The chemical problem at this site is a surface on which charged and greasy side chains lie side by side. The target, an N-acetyltransferase from Uruburuella, presents a helix bearing arginine, leucine and aspartate, flanked by strands, a loop and further arginines. A binder has to cover the nonpolar parts without leaving polar groups stranded. All structures and binding effects here are model predictions, and experiments might show something different.

Target sequence: MRNIQHQPEQHRFALMKDDEEIGYIEYRQNNGGWEITETRIMPDFRGQSLARLLVDHVISEADRQGLAISASCDYAEEVLARSGRG

Starting nanobody sequence: QVQLQESGGGLVQPGGSLRLSCAASGRTLSDDDVSWFRQAPGKEREFVATAHAYLDYTFYADSVQGRFTVSRDNAKNTVYLQMNSLKPEDTAVYYCAIEEDTGYVPGNYYWGQGTQVTVSS

Computed backbone of the complex, before any changes:
Amino acid sequence: MRNIQHQPEQHRFALMKDDEEIGYIEYRQNNGGWEITETRIMPDFRGQSLARLLVDHVISEADRQGLAISASCDYAEEVLARSGRG
Amino acid sequence: QVQLQESGGGLVQPGGSLRLSCAASGRTLSDDDVSWFRQAPGKEREFVATAHAYLDYTFYADSVQGRFTVSRDNAKNTVYLQMNSLKPEDTAVYYCAIEEDTGYVPGNYYWGQGTQVTVSS
């Protein structure tokens, strides 16, 4: 089973395949929201559009909580710009 | 060679609904993320929504959240954009697109031809 687990005490979202973590986003918490600092998909799982899925999920979760979203990692910054958020 | 074809556009009154279709040839969409964009006259093309293949996850621009729904029918190799509560500001040419996954940088899009949506009295 694949899912995305939010680990709020670690400021992190983990993409899971069964019990294996195959990717993650790390963020920094600040006044007013989250800043994505790293987006990573493990090499064996690249080519499946999973990095974009992770970023989209984090954006949606921030919106649901009324939090601002920004990014300092190159990948997430570009995704935010393409989505009109950057 | 991938070819994407949008359909379902037209003229509709404010508050009305339309469903757009994105059909693909030369590629099976079941493993692809399919995004919708729109471009109004004199404006830049803007993101509307994505139907992710993984987990059937969907993502929407703020301006359409709650009004638009993306879905897919893998048996027909087609993705849909259901547009409800349409407003004049939704008037645009709507495009579907597939993004190449590069792993580290968002890739280029493969674009469809576009379908016109006009919301007017």
């Amino acid at each position: 089973m694949r899912n995305i687990q939010h680990q709020p005490e670690q400021h992190r979202f983990a993409l899971m395949k069964d019990d294996e973590e195959i990717g993650y986003i790390e963020y920094r918490q600040n006044n007013g929201g989250w800043e994505i600092t790293e987006t990573r998909i493990m090499p064996d799982f690249r080519g499946q559009s999973l990095a974009r899925l992770l970023v989209d999920h984090v954006i949606s979760e921030a919106d649901r909580q009324g939090l601002a979203i920004s990014a300092s990692c190159d990948y997430a910054e570009e995704v935010l710009a393409r989505s009109g958020r950057g | 060679q991938v070819q994407l074809q949008e359909s379902g556009g037209g003229l509709v009154q404010p508050g009305g609904s339309l469903r757009l279709s994105c059909a693909a040839s030369g590629r099976t969409l079941s493993d692809d993320d399919v995004s919708w964009f729109r471009q109004a006259p004199g404006k830049e093309r803007e993101f509307v929504a994505t139907a992710h293949a993984y987990l059937d996850y969907t993502f929407y621009a703020d301006s359409v959240q709650g009004r638009f729904t993306v879905s897919r029918d893998n048996a027909k190799n087609t993705v849909y954009l259901q547009m409800n509560s349409l407003k004049p500001e939704d008037t645009a040419v709507y495009y579907c697109a597939i993004e190449e996954d590069t792993g580290y940088v968002p890739g280029n899009y493969y674009w469809g031809q576009g379908t016109q949506v006009t919301v007017s009295s």

Residues are numbered sequentially along each chain, not by an antibody scheme. Initially, the binder's CDR2 lies across the target's R52–S60 helical stretch and its N-terminal strand, while CDR3 reaches the target's R46–S49 loop and R82. Each variant is built on and compared with the template, the best design so far.

The first variant changes H to S at position 52 in CDR2, where the histidine rests against target R52 and L53 and hydrogen-bonds to D56. The modelled interface is plausibly far less stable. No reliable binding arrangement emerges, perhaps because serine is too short to cover the helix and reach D56.

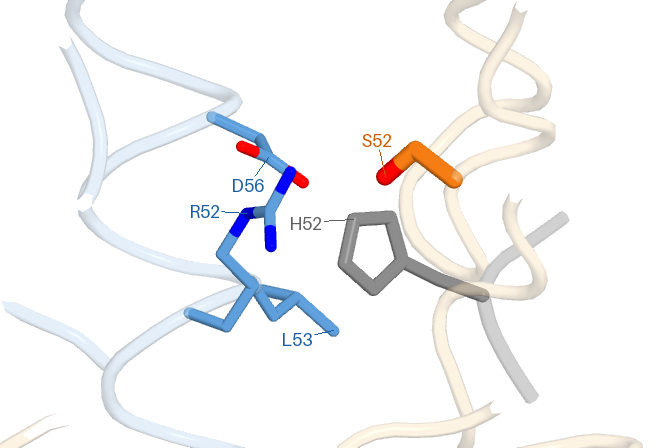
H to S at position 52 near target R52, L53 and D56, with the old side chain gray, the new one orange and target residues blue. These views use one predicted model apiece and draw its polar contacts as dashes; the text counts only contacts that most of the models share.

The next variant combines L to E at position 55 with P to K at position 106. The leucine contacts target R2, N3 and I4; the proline contacts target Y75, E78 and R82. Affinity is estimated to be close to the template's, and neither mutation is kept. Binder E55 touches only R2, and K106 has no lasting partner. Binder Y57 shifts from target S60 to I4, so rearrangement may offset the losses.

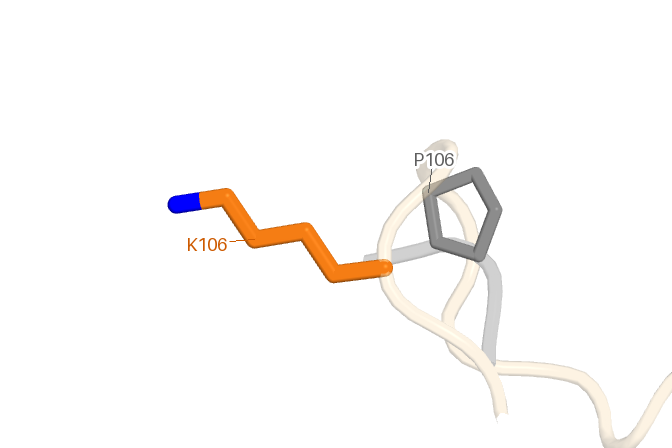
P to K at position 106, with the old binder overlaid on the new pose and no target residue near enough to draw.

H to E at position 52 replaces the ring beside target R52, L53 and D56 with an acid. The predicted outcome is a large loss of binding, without a dependable pose. Glutamate could pair with R52, but it probably repels D56 and covers L53 poorly.

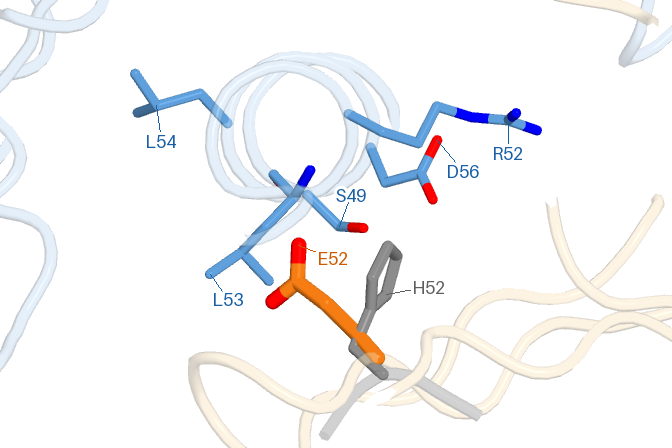
H to E at position 52, overlaid on the template's pose near target R52, L53 and D56.

D to R at position 33 in CDR1 comes with G to S at position 107 in CDR3. The aspartate only grazes target S49, and the glycine backbone hydrogen-bonds to target R82. With both introduced, the model shows much looser binding and no settled complex. Repulsion from target R52 or strain in the binder's loop could be responsible.

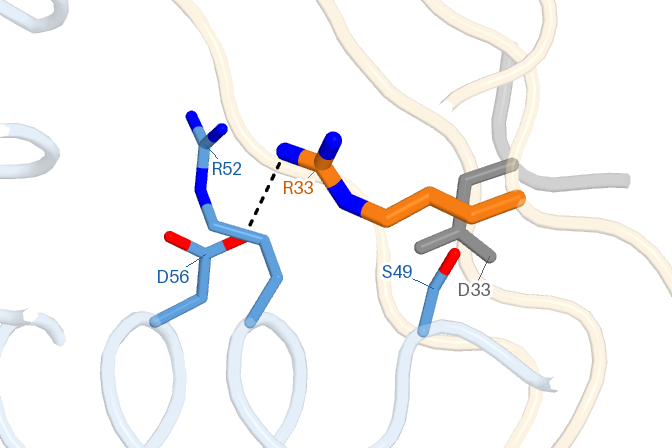
D to R at position 33 near target S49, R52 and D56.

Y to L at position 54 in CDR2 removes a ring that hydrogen-bonds to target R2 and lies against R2, L15, L50 and L53. Predicted binding is preserved, and the template stays. Leucine retains contact with R2 and L53, while the backbone of binder Y60 gains a hydrogen bond to target R85. Nonpolar bulk may matter more here than the hydroxyl.

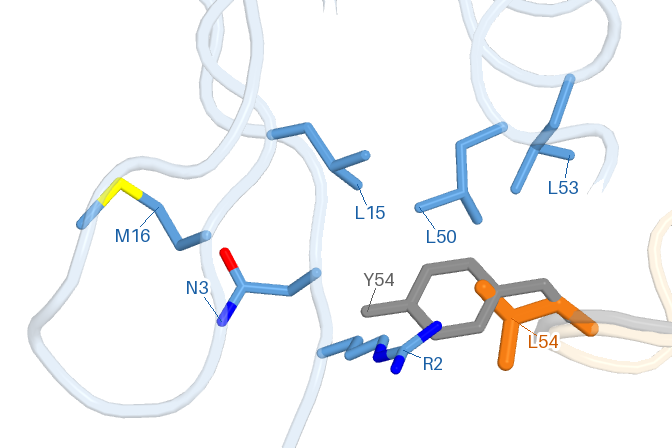
Y to L at position 54 near target R2, L15, L50 and L53.

H to W at position 52 offers a larger ring to the histidine's target partners, R52, L53 and D56. The computed interface is plausibly much less stable, with no convincing placement of the binder. The indole may be too broad, or may point its hydrogen-bond donor away from D56.

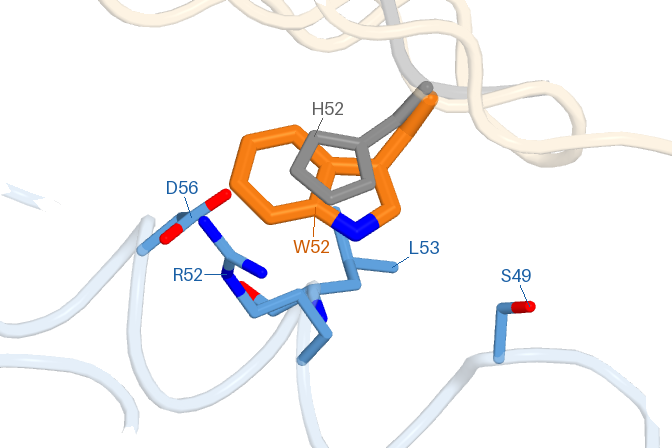
H to W at position 52, overlaid on the template's pose near target R52, L53 and D56.

H to V at position 52 is paired with F to S at position 59. The histidine bonds to target D56, and the phenylalanine lies against target D56 and I59. Estimated affinity is far below the template's, and the pose is unresolved. Both mutations strip rings from the helix face, so either could account for this.

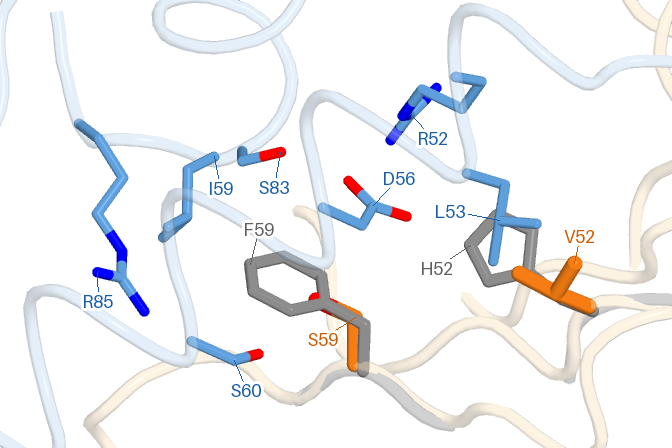
H to V at position 52 and F to S at position 59, overlaid on the template's pose near target R52, L53, D56 and I59.

F to Y at position 59 accompanies E to K at position 99 in CDR3. The phenylalanine covers target D56 and I59, and the glutamate forms salt bridges with target R52 and R82. The computed result is a large loss of binding, with no reliable pose. Placing lysine between arginines is the likelier cause, although the added hydroxyl is not tested separately.

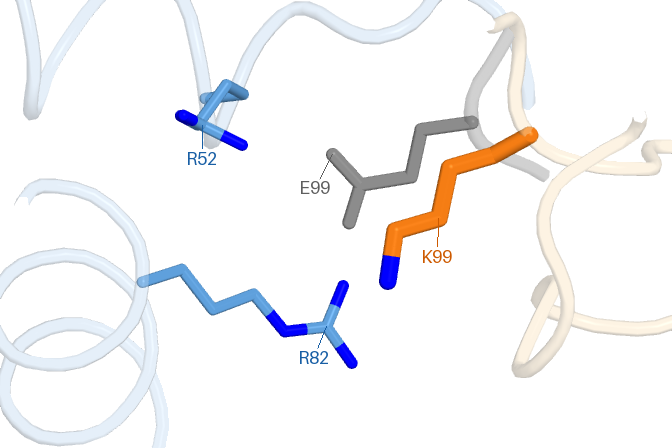
E to K at position 99, overlaid on the template's pose near target R52 and R82.

Another variant changes H to K at position 52, F to T at position 59 and D to N at position 101. The rings contact the target helix around D56, while the aspartate hydrogen-bonds to the backbone of target Q48 and S49. Together, these give much looser predicted binding and no defined complex. Lost ring contacts and lost negative charge cannot be disentangled.

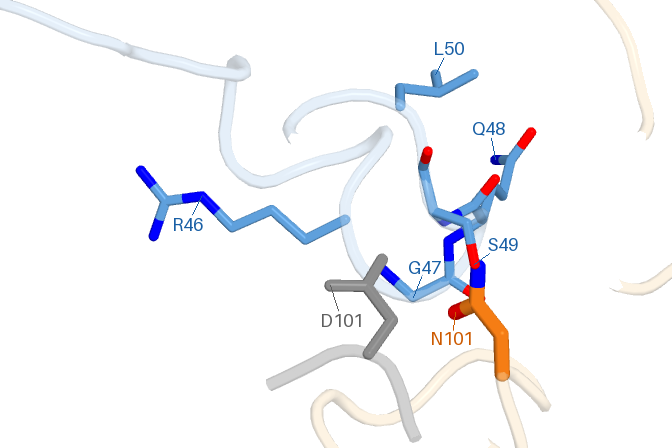
D to N at position 101, overlaid on the template's pose near target G47, Q48 and S49.

H to Y at position 52 puts a phenol where the imidazole meets target R52, L53 and D56. Predicted binding is greatly enhanced, and this variant becomes the template. Tyrosine lies against the same residues and now D56, and hydrogen-bonds to both R52 and D56. Binder F47 and F59 gain contacts with target R82 and S83, respectively, although salt bridges from binder D62 to target R85 and binder E99 to target R82 disappear. A flat ring with a tip that both donates and accepts hydrogen bonds seems to suit these oppositely charged neighbours.

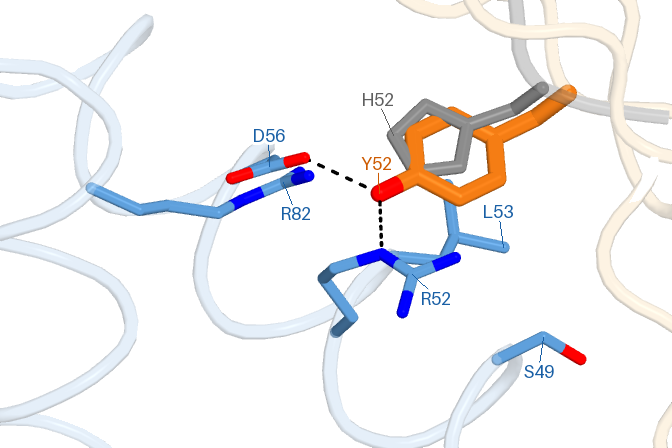
H to Y at position 52 near target R52, L53, D56 and R82.

In CDR3, E to D at position 99, T to D at position 102 and G to F at position 103 enter together. The glutamate pairs with target R52; the other two have no persistent target contact. The modelled interface is plausibly more stable, and all three are carried forward. Binder D99 keeps the salt bridge, D102 hydrogen-bonds to the backbone of target G47 and S49, and F103 lies against target A51 and Y75. Binder Y104 also gains a bond to the backbone of target I41. Engaging idle positions probably helps, though no single mutation can be credited.

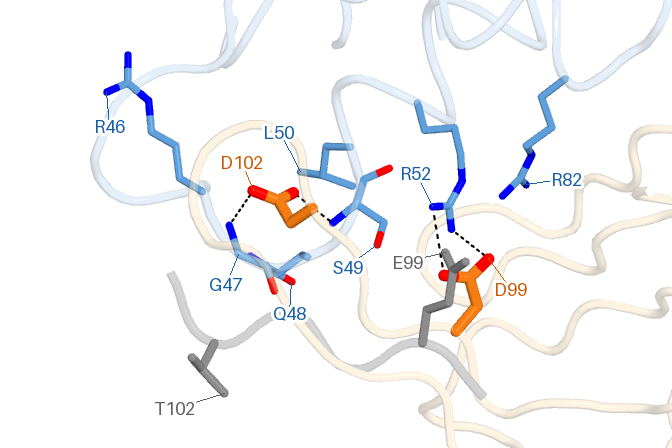
T to D at position 102 and E to D at position 99, with the old binder overlaid on the new pose near target G47, S49, R52 and R82.

Y to N at position 54 is combined with E to K at position 100. The tyrosine now contacts target R2, L15, I22, L50 and L53, whereas the glutamate merely brushes target S49. Affinity is estimated to be far lower than the template's. The binder shifts, its N54 scarcely reaches R2, its K100 finds no partner, and its Y52 loses the bond to target R52. Uncovering the nonpolar patch is a likely cause, and the charge reversal may contribute.

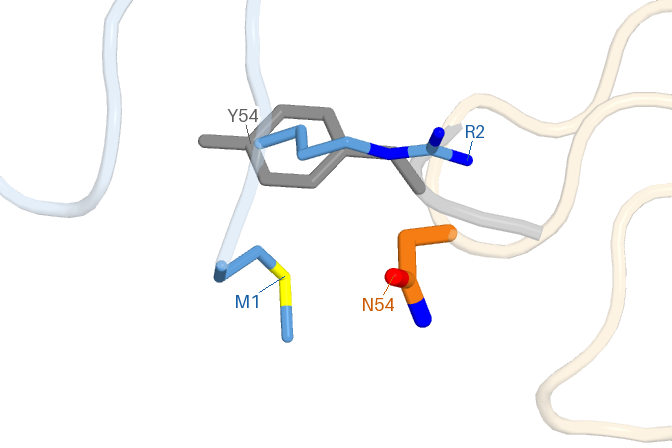
Y to N at position 54, with the old binder overlaid on the new pose near target M1 and R2.

Y to T at position 54 comes with Y to K at position 57. The first ring covers the patch around target L15 and L50; the second lies along target L53, D56 and H57 and hydrogen-bonds to S60. The predicted outcome is a large loss of binding, with no trustworthy pose. Neither replacement is likely to supply comparable surface.

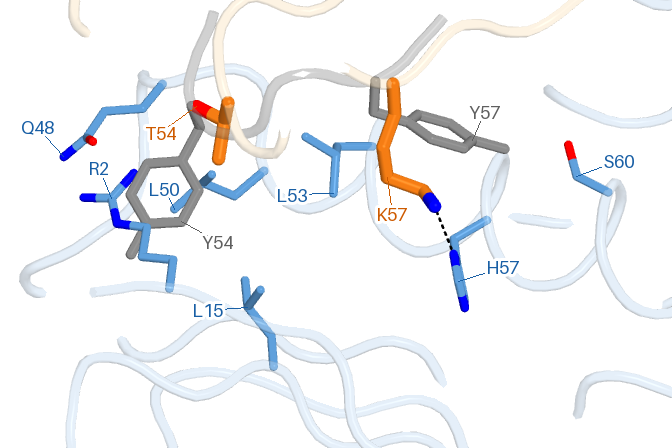
Y to T at position 54 and Y to K at position 57 near target L15, L50, L53, H57 and S60.

D to E at position 102 lengthens the acid that bonds to the backbone of target G47 and S49. With this mutation, the model shows looser binding. Glutamate bonds instead to the backbone of target L50 and A51, and binder Y104 loses its contacts with target I41 and R46. The extra methylene apparently displaces the neighbouring part of CDR3.

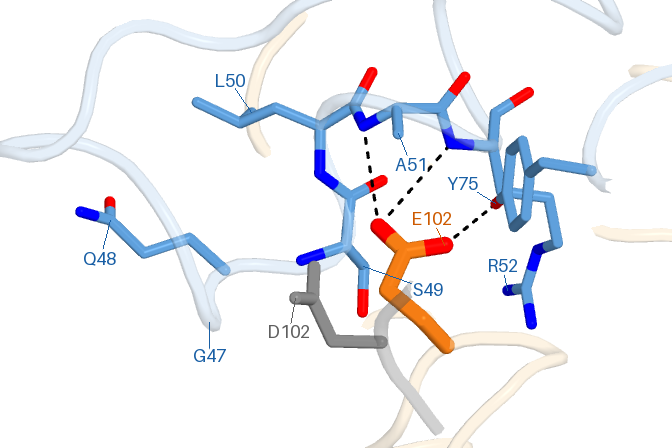
D to E at position 102 near target G47, S49, L50 and A51.

Y to F at position 54 and F to Y at position 103 remove one hydroxyl and add another. The former site covers the patch around target L15 and I22, and the latter meets target A51 and Y75. Predicted binding is enhanced, and both mutations join the template. Binder F54 keeps its backbone bond to target R2 and adds contact with K17, while Y103 keeps the same partners. A less polar ring may suit the patch, but the contacts do not show which mutation matters.

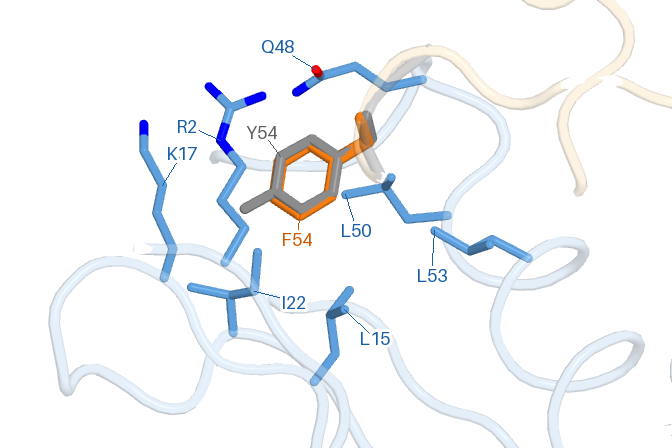
Y to F at position 54 near target R2, L15, K17, I22, L50 and L53.

F to W at position 54 is paired with Y to Q at position 104. The phenylalanine fills the same patch, and the tyrosine lies against target I41 and R46, bonding to the I41 backbone. The computed interface is plausibly less stable. Binder W54 retains the phenylalanine's partners, but Q104 only skims target Y75, which points to position 104 as the likelier cause.

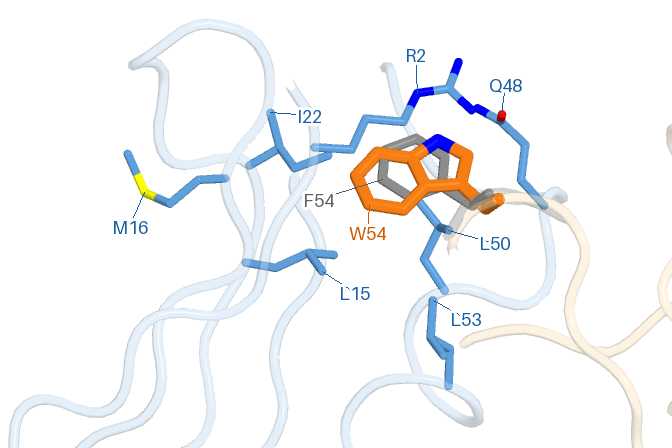
F to W at position 54 near target R2, L15, I22, L50 and L53.

F to Y at position 54, F to N at position 59 and Y to Q at position 109 are made together. The first ring occupies the nonpolar patch, the second spans target D56, I59, S83 and R85, and the third lightly touches target R52 and R82. Estimated affinity falls far below the template's, and no pose is well supported. Earlier templates accommodate Y54, so suspicion falls mainly on the well-engaged position 59.

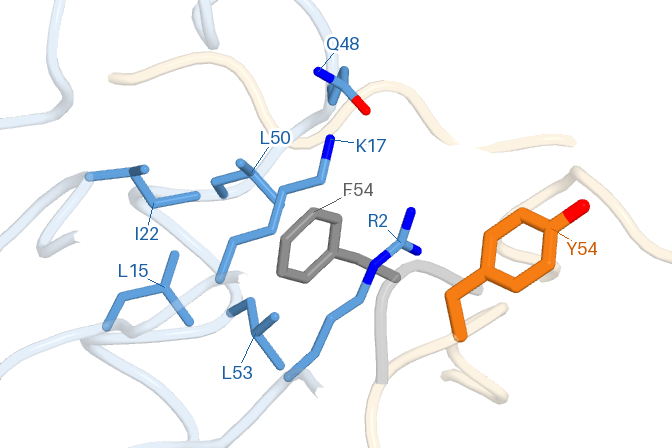
F to Y at position 54, overlaid on the template's pose near target R2, L15, I22 and L50.

Y to W at position 57 accompanies D to Y at position 101. The tyrosine hydrogen-bonds to target S60 and the D56 backbone; the aspartate's backbone bonds to target S49 and R52. The modelled result is a large loss of binding. Binder W57 still lies on the helix but makes neither hydrogen bond, Y101 has no stable contact, and Y103 leaves target A51. Added bulk evidently does not make up for the lost polar contacts.

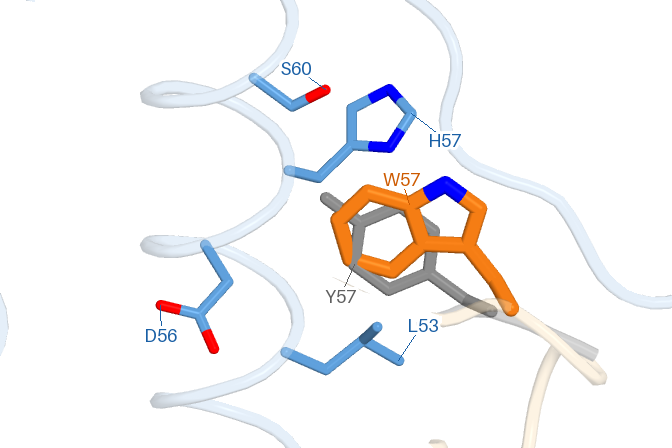
Y to W at position 57 near target L53, D56, H57 and S60.

Y to N at position 52 substitutes an amide for the ring that covers target L53 and bonds to R52 and D56. Introducing it gives much looser predicted binding, without a credible pose. Asparagine can donate and accept hydrogen bonds, but probably lacks the necessary reach and surface.

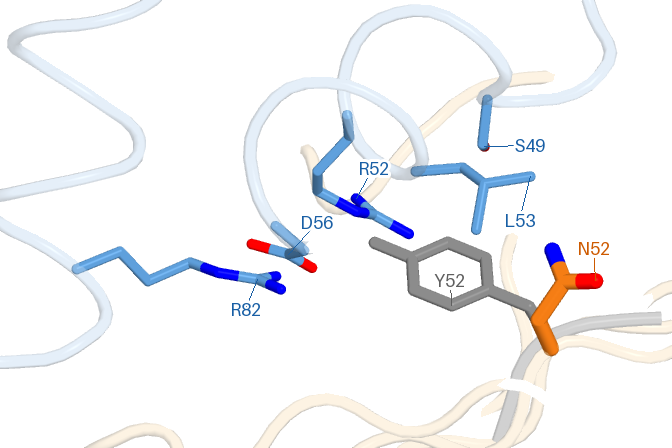
Y to N at position 52, overlaid on the template's pose near target R52, L53 and D56.

The best design overall carries Y52, F54, D99, D102 and Y103 in place of the starting residues. It is predicted to bind far better than the starting nanobody, with a well-defined modelled interface.

Final sequence: QVQLQESGGGLVQPGGSLRLSCAASGRTLSDDDVSWFRQAPGKEREFVATAYAFLDYTFYADSVQGRFTVSRDNAKNTVYLQMNSLKPEDTAVYYCAIDEDDYYVPGNYYWGQGTQVTVSS

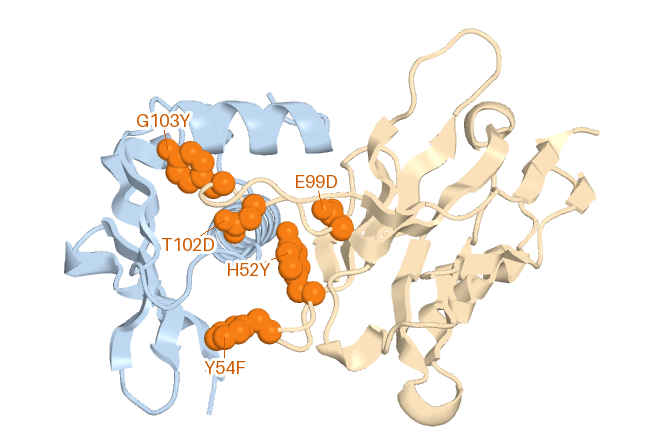
The final complex, with the target pale blue, the binder pale orange and side chains that differ from the start as orange spheres.

The predictions favor a binder that lays aromatic rings along the target helix and brings short acids to the adjacent arginines and loop. Binder position 52 is the clearest case: tyrosine bridges target R52 and D56 while covering L53, histidine is second best, and serine, glutamate, tryptophan and asparagine each lose the pose. Position 54 favors a hydrophobic side chain over target L15, I22 and L50, with phenylalanine in the best design and leucine tolerated in the starting one. Binder Y57 and F59 appear worth keeping, although they are only ever changed alongside other residues.

In CDR3, the predictions favor an acid at position 99 facing target R52 and R82, the native D101, aspartate over glutamate at 102, a ring at 103 against target A51 and Y75, and tyrosine at 104 against target I41 and R46. They disfavor replacing the contacting rings with small polar residues. Variants that turn binder acids into basic residues also fare poorly, though each carries another mutation that may share the blame.